# Recognition of a DUF3889 domain-containing protein by a minibinder

The surface covered by the binder lay where a helix of the target, a DUF3889 domain-containing protein, ran alongside an exposed β-strand. Aromatic and aliphatic side chains lined the space between them, with charged residues around the rim.

Target sequence: MFINDYYGYGQNIYSFHPYTYHPLPKSQFPAVDAYRQQSIQGQATWTTGGQVTKCGIPWSTNEYMTAAVSQNAPYRCGQMLKITNPNNQREIIVTVVDTVQGYPSNRINLHRRAFEALGVNPQIGVLNIQITPSPQLEQEKWGKYLLEVTQTAYPNYKVTEYQSVEKTSITNNQTREVYDYFLQSPQESITIRGTVVYNPNTDRVVSFDIKEI

Starting binder, 67 residues: MTREEKALEILRKNPKIRKDYFKWLEENPDFKFHFSPKKAGKTLTPEHRFVLIAVFFLAAFYGIDFR

The predicted pose of the binder on its target:
């Protein structure tokens, strides 16, 4: 089985995939509250991983940019976390794949390769870190999910760029997001409009739609 | 290997993910997916619909990137 290990969230949010993301100017949309980035001080340990994870996501995901979190931490399976080494300012983005029993909520267990990417020798055992959920990744994650569906639905086209065109609070429990995807084949270019409606408090998805425009 | 084949293989090889996918479908009976392909050159079959919904699920809830 082959899974591409250069998933964009594991390297850089602006350069993690071959597609160019160009958000429309904010004057074209209702103002969206800026999410305050909340970071906490914590510690990282490391592991070489196991074959089975509690989330069912392999430790090898995104070139081993993966972590297990405390059962007491408020992080979900598949969630992206930014991990910063405050001593050298190196940053990585990791995917939550597993849990660790007995850790306090601010201690995270990184794959060894993710730990090394923070610029330290694993023999130190424990590293002081900052843990930051990325607000930008959370704000635009639905566009990424619809991108994956779009690529799957149009295998003979390449997505050259995509953009957010709408985010609307329908009710306190329903938000609609719309993205346009620009696809090219040797014969033509087409535009695909993806729409998702979800509960922003629970991330429960009500619907999604893929439409040629 | 196509993205469809990759998604199906992930479900086949990972019983917990597969169980979670079917549970998610059961718990969200009002979930709607609309796809109106004109230029894709494909007829949307029940199997194709199943796989497209699975791709969304894997990306959204498991952080899977199908590149």
């Amino acid at each position: 089985m082959f899974i591409n290990d250069y998933y964009g969230y594991g390297q850089n949010i602006y350069s993690f995939h071959p597609y160019t993301y160009h958000p429309l100017p904010k004057s074209q949309f209702p103002a969206v509250d800026a999410y305050r980035q909340q970071s906490i001080q914590g510690q990282a340990t490391w592991t070489t991983g196991g074959q089975v994870t509690k989330c069912g996501i392999p430790w090898s995901t995104n070139e081993y940019m993966t972590a297990a979190v405390s059962q007491n931490a408020p992080y979900r399976c598949g969630q992206m976390l930014k991990i910063t080494n405050p001593n050298n300012q190196r940053e990585i983005i990791v995917t939550v794949v597993d849990t660790v029993q007995g850790y306090p909520s601010n201690r995270i267990n990184l794959h060894r390769r993710a730990f090394e990417a923070l610029g330290v020798n694993p023999q130190i055992g424990v590293l002081n870190i900052q843990i930051t959920p990325s607000p930008q990744l959370e704000q635009e994650k639905w566009g990424k999910y619809l991108l994956e569906v779009t690529q799957t639905a149009y295998p003979n086209y390449k997505v050259t760029e995509y953009q957010s065109v709408e985010k609307t609070s329908i009710t306190n429990n329903q938000t609609r997001e719309v993205y346009d995807y620009f696809l090219q084949s040797p014969q033509e270019s087409i535009t695909i409009r993806g729409t998702v409606v979800y509960n922003p408090n629970t991330d429960r998805v009500v619907s999604f739609d893929i439409k040629e425009i | 290997m196509t993205r469809e084949e990759k998604a199906l293989e992930i479900l086949r090889k990972n019983p917990k993910i597969r169980k979670d996918y079917f549970k998610w479908l059961e718990e969200n009976p009002d979930f709607k997916f609309h796809f109106s392909p004109k230029k894709a050159g494909k007829t949307l079959t029940p199997e194709h619909r199943f796989v497209l919904i699975a791709v969304f699920f894997l990306a959204a809830f498991y952080g899977i990137d199908f590149r």

The binder paired its backbone with target V206, F208 and I210, and laid its third helix across target Y145 to A153. No experiments informed this account: the structures and the effects on binding were all computed. Each candidate was made from, and compared with, the best design so far, called the template.

## K39→L + R67→H

Binder loop residue K39 formed a salt bridge with target E188 and touched I190 and E212; binder R67 had no lasting partner. In the prediction, the pair seemed to diminish affinity. L39 lay against target Y154 instead, and the lost charge pairing was a plausible cost.

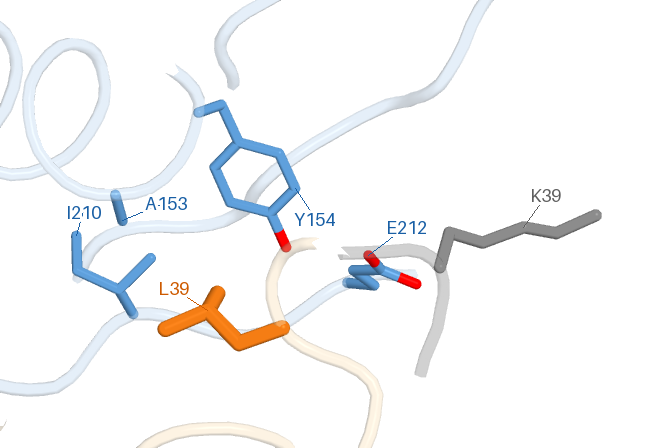
K39→L near target Y154 and E212, with the old side chain overlaid in gray, the new in orange and target residues in blue. In every panel, a dashed line is a polar contact in that particular model; the text counts only contacts that most of the models share.

## D65→L + R67→E

In the binder's tail, D65 sat near the like charge of target E148, while R67 was free. Adding these substitutions made predicted binding little different, and the template was kept. L65 rested on E148, but any relief from repulsion may have been offset as binder F66 left that residue and other contacts rearranged.

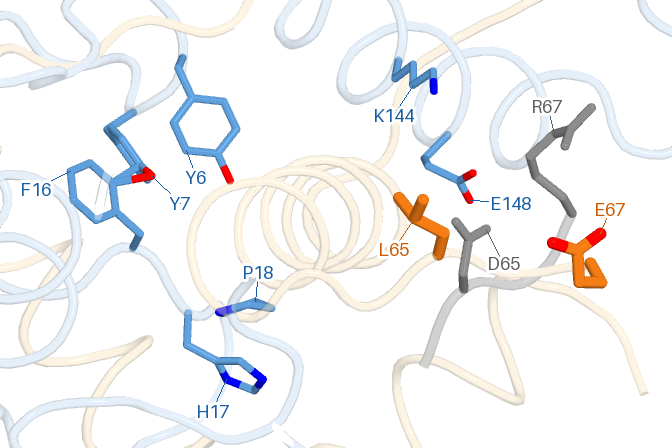
D65→L + R67→E, with target H17, K144 and E148.

## A59→G

A59, in the binder's third helix, fitted against target Y145 and E148. The substitution was expected to weaken binding. G59 only grazed Y145, suggesting that the methyl group had filled useful space; glycine also tends to destabilize helices.

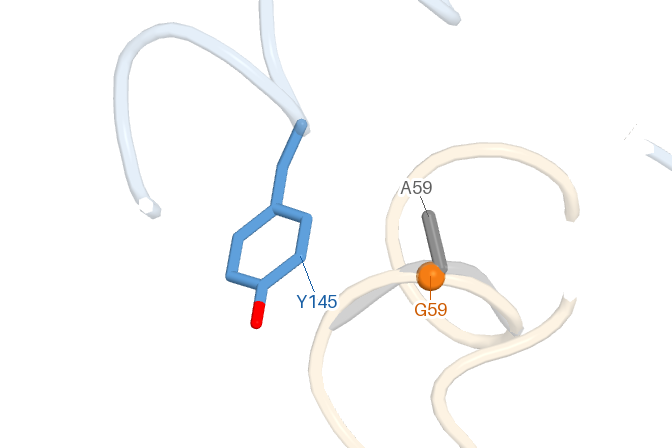
A59→G beside target Y145.

## K32→V + I53→Y + F61→L + R67→H

Binder K32 made backbone hydrogen bonds with target V206 and F208. On the third helix, I53 and F61 brushed target F208 and D203, respectively, while binder R67 was unengaged. Due to these substitutions, the modelled interaction was severely undermined. No reliable arrangement of the complex emerged, so contacts could not identify the cause.

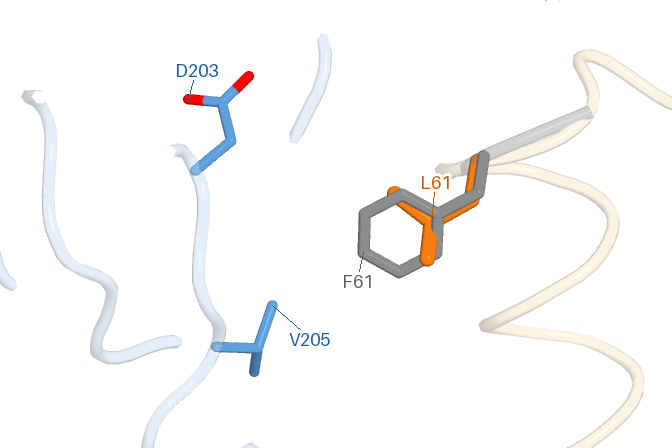
F61→L, overlaid on the template's pose, near target D203 and V205.

## P37→N + L52→M

Binder loop residue P37 skimmed target E212, and the helical L52 nestled among target V149, T152 and A153. The pair seemed to diminish predicted affinity sharply. N37 made only glancing contacts, M52 lacked the contact with T152, and binder K39 left target I190. Poorer packing by methionine or a loop loosened without proline could have been responsible.

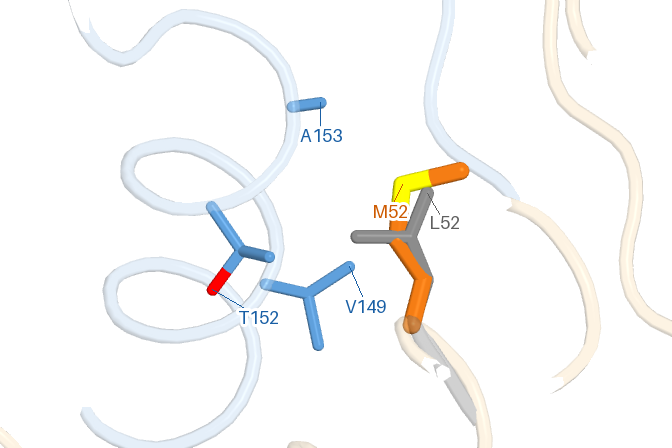
L52→M among target V149, T152 and A153.

## S36→T + Y62→F

Binder S36, just past the strand, shared a backbone hydrogen bond with target I210; Y62, on the third helix, had no settled contact. Adding the pair made computed binding weaker. T36 kept the bond and touched target K211, while F62 remained unengaged. The cost may have been indirect, since binder K39 and F56 parted from target I190 and L146, respectively.

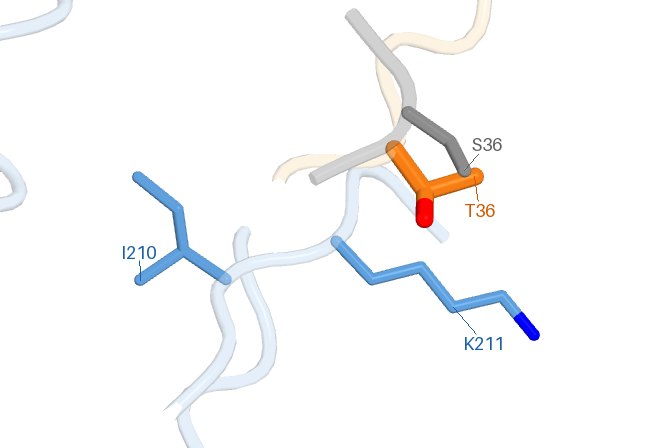
S36→T beside target I210 and K211.

## L52→K

Binder L52 covered the largely nonpolar patch of target V149, T152 and A153. Lysine here was expected to weaken binding greatly. The binder could no longer be placed with confidence, probably because burying a charge on this patch costs hydration without supplying a partner.

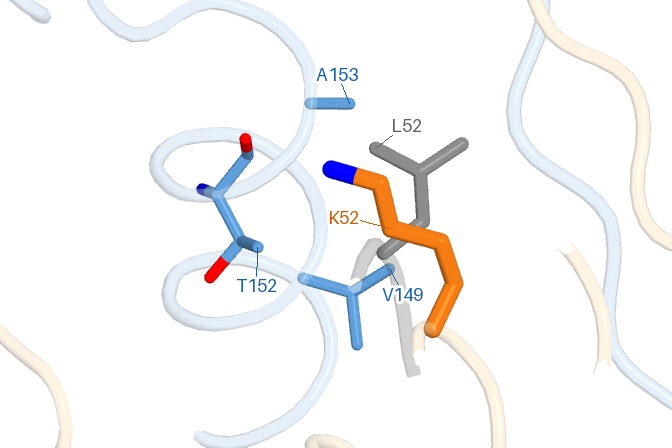
L52→K with target V149, T152 and A153.

## K39→R + A60→Q

Binder K39 paired with target E188 and touched I190 and E212, while the helical A60 met target Y145. Due to these substitutions, the predicted interaction was strongly reinforced, and the candidate became the template.

R39 formed salt bridges with target E188 and E212 and lay against Y154, Y157 and I190. Q60 reached target W142 as well as Y145, and hydrogen-bonded to the backbone of D203. Arginine's broad charged group plausibly suited the neighbouring carboxylates, and glutamine offered reach with a polar tip, but their contributions were not separated.

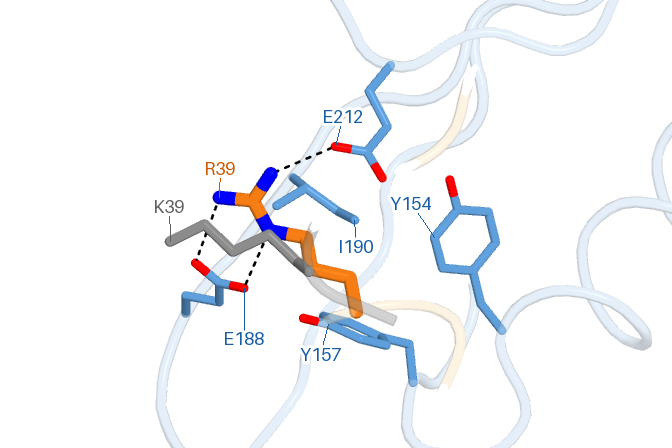
K39→R among target Y154, Y157, E188, I190 and E212.

## I10→V

I10, in the binder's first helix, had no persistent contact with the target. The substitution seemed to leave predicted affinity intact and was not retained. V10 was equally uninvolved, which probably explained the tolerance, although binder F31 slipped off target V205.

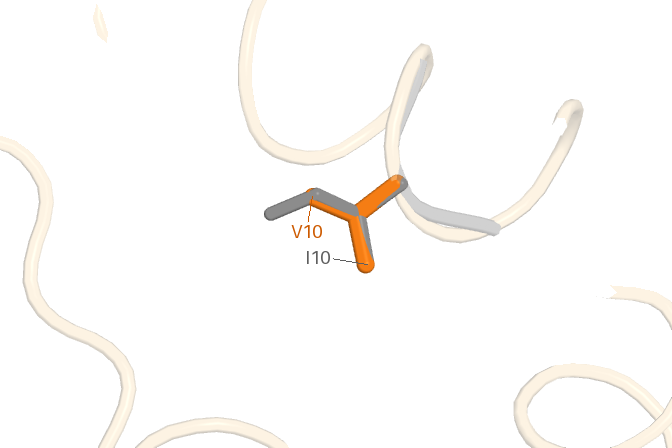
I10→V, with no target residue near enough to draw.

## F22→Y + S36→T + K42→I + D65→S

Binder F22, in the second helix, and K42, in a loop, lacked steady partners. S36 had a backbone hydrogen bond to target E212, and D65 paired with target K144 while lying near E148. Adding all four substitutions made predicted binding tighter, and they were carried forward.

I42 settled against target Y154, while Y22, T36 and S65 made only light contacts. New hydrophobic packing and less repulsion from E148 may have outweighed the lost salt bridge, though no single substitution could be credited.

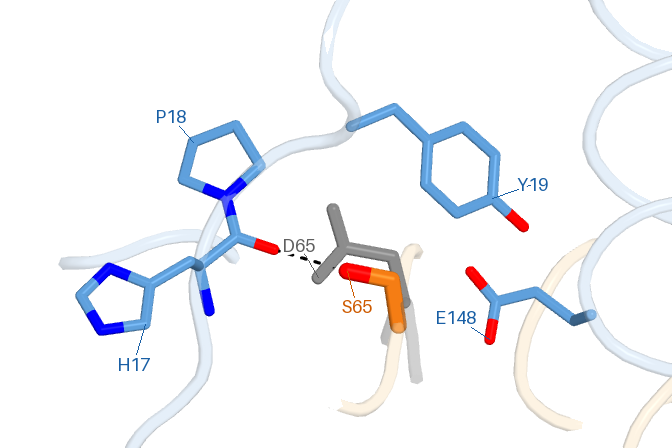
D65→S near target H17, Y19 and E148.

## E27→D + F33→L

E27, in the binder's second helix, brushed target R204, and strand residue F33 rested on target F208 and D209. The pair was expected to weaken binding. D27 gained a backbone hydrogen bond to R204, but L33 touched only F208. The aromatic ring may have covered the target strand better.

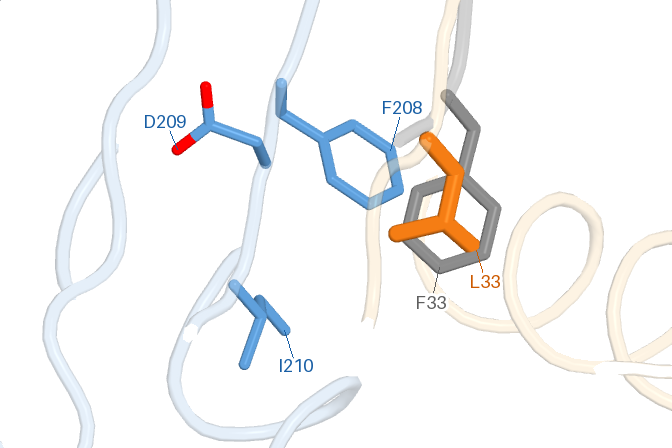
F33→L beside target F208, D209 and I210.

## I10→N + K32→I + R39→K + E47→Q

Binder I10 grazed target Y14, K32 paired with the target strand, and R39 bridged target E188 and E212; binder E47, on the third helix, was unengaged. Due to these substitutions, the computed interaction was undermined. I32 preserved the backbone pairing, and N10 and Q47 had no steady partners, but K39 held only E188. Losing E212 was a likely cost, although a polar residue at position 10 might also have disturbed the binder's fold.

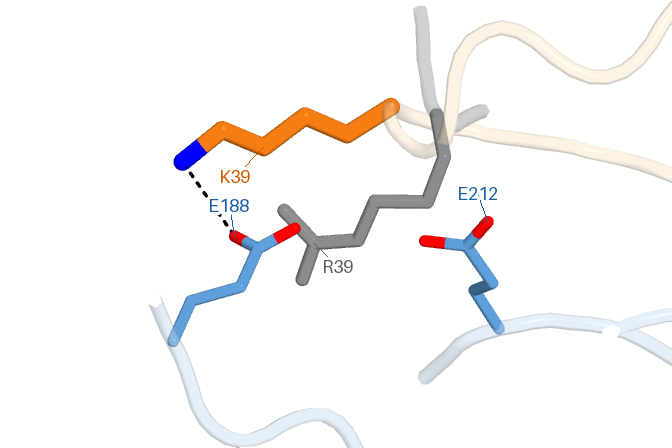
R39→K with target E188 and E212.

## Y62→F

In this template, binder Y62 hydrogen-bonded to the backbone of target G56 and lay along G56, I57 and P58. Removing its hydroxyl seemed to diminish predicted affinity. F62 had no lasting contact, suggesting that the hydroxyl had helped position the ring. That bond was absent from the starting design, however, and could not explain the earlier result with S36→T + Y62→F.

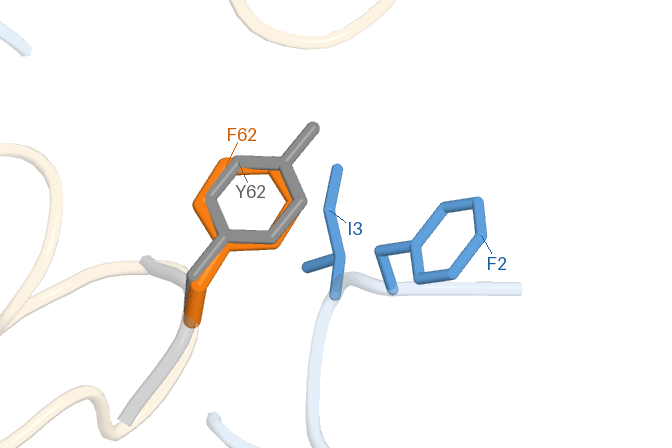
Y62→F with target F2 and I3.

## H48→R

H48, early in the binder's third helix, only just reached target T152 and A153. Adding arginine made modelled binding tighter, and this candidate became the template. R48 hydrogen-bonded to the backbone of both residues, and binder R39 gained a backbone hydrogen bond to target E212. The longer, cationic side chain probably suited the carbonyls exposed at the end of the target helix.

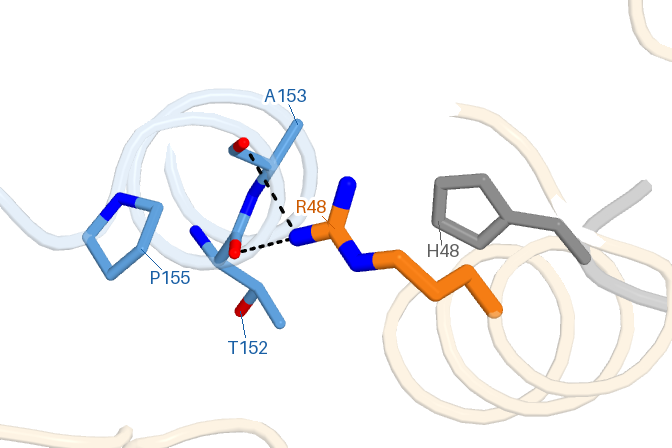
H48→R near target T152, A153 and P155.

## K6→M + F33→M + Y62→T + G63→V

Binder K6, in the first helix, was unengaged, and F33 rested on target F208. Binder Y62 and the adjoining loop residue G63 brushed target N62, with G63 also near target Y19. The set was expected to weaken binding greatly.

M33 still met F208, M6 stayed free, and T62 and V63 made faint contacts elsewhere. Despite some gains as the binder shifted, its Q60 lost target W142 and D203. Placing β-branched residues at the end of the third helix may have distorted that region, but the cause was not isolated.

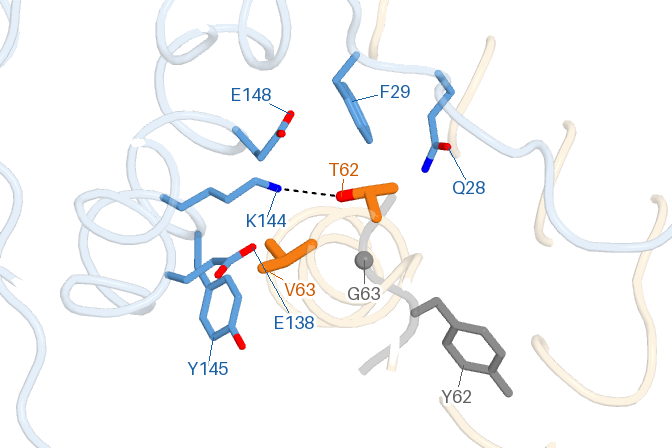
Y62→T + G63→V with target Q28, F29, E138 and Y145.

## What the target asked of a binder

The best design carried F22→Y + S36→T + K39→R + K42→I + H48→R + A60→Q + D65→S and was predicted to bind far better than the starting one.

Final binder: MTREEKALEILRKNPKIRKDYYKWLEENPDFKFHFTPKRAGITLTPERRFVLIAVFFLAQFYGISFR

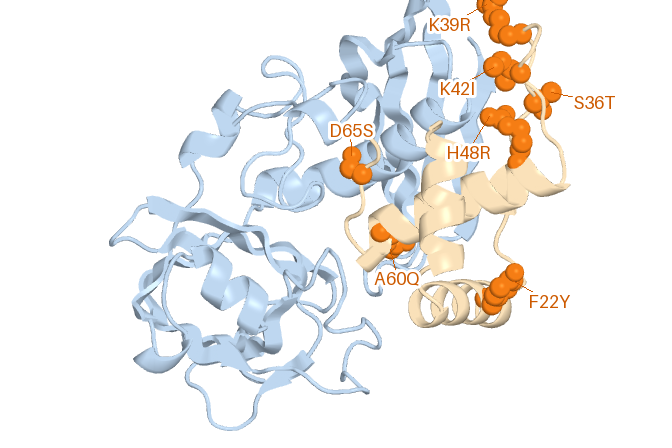
The final complex, with the target in pale blue, the binder in pale orange and the substituted side chains as orange spheres.

The predictions favored a nonpolar centre beside a paired strand. Binder K32 and H34 supplied the backbone pairing, flanked by aromatic F31, F33 and F35, while L52, V55, F56 and A59 covered the target helix. Single substitutions supported leucine over lysine at 52 and alanine over glycine at 59; several other central positions were never varied.

At the rim, the predictions favored long polar side chains, most clearly arginine at 48 for the backbone of target T152 and A153. Other preferences came from combined substitutions: arginine at 39 for target E188 and E212, glutamine at 60 for target W142 and D203, a hydrophobic residue at 42 for target Y154, and a neutral serine at 65 beside target E148.

The changes to avoid, by the same predictions, were a charge at binder position 52, glycine at 59 and loss of the Y62 hydroxyl. Less certainly, they argued against methionine at 52, leucine at 39, a nonaromatic residue at 33 and β-branched residues at 62 and 63.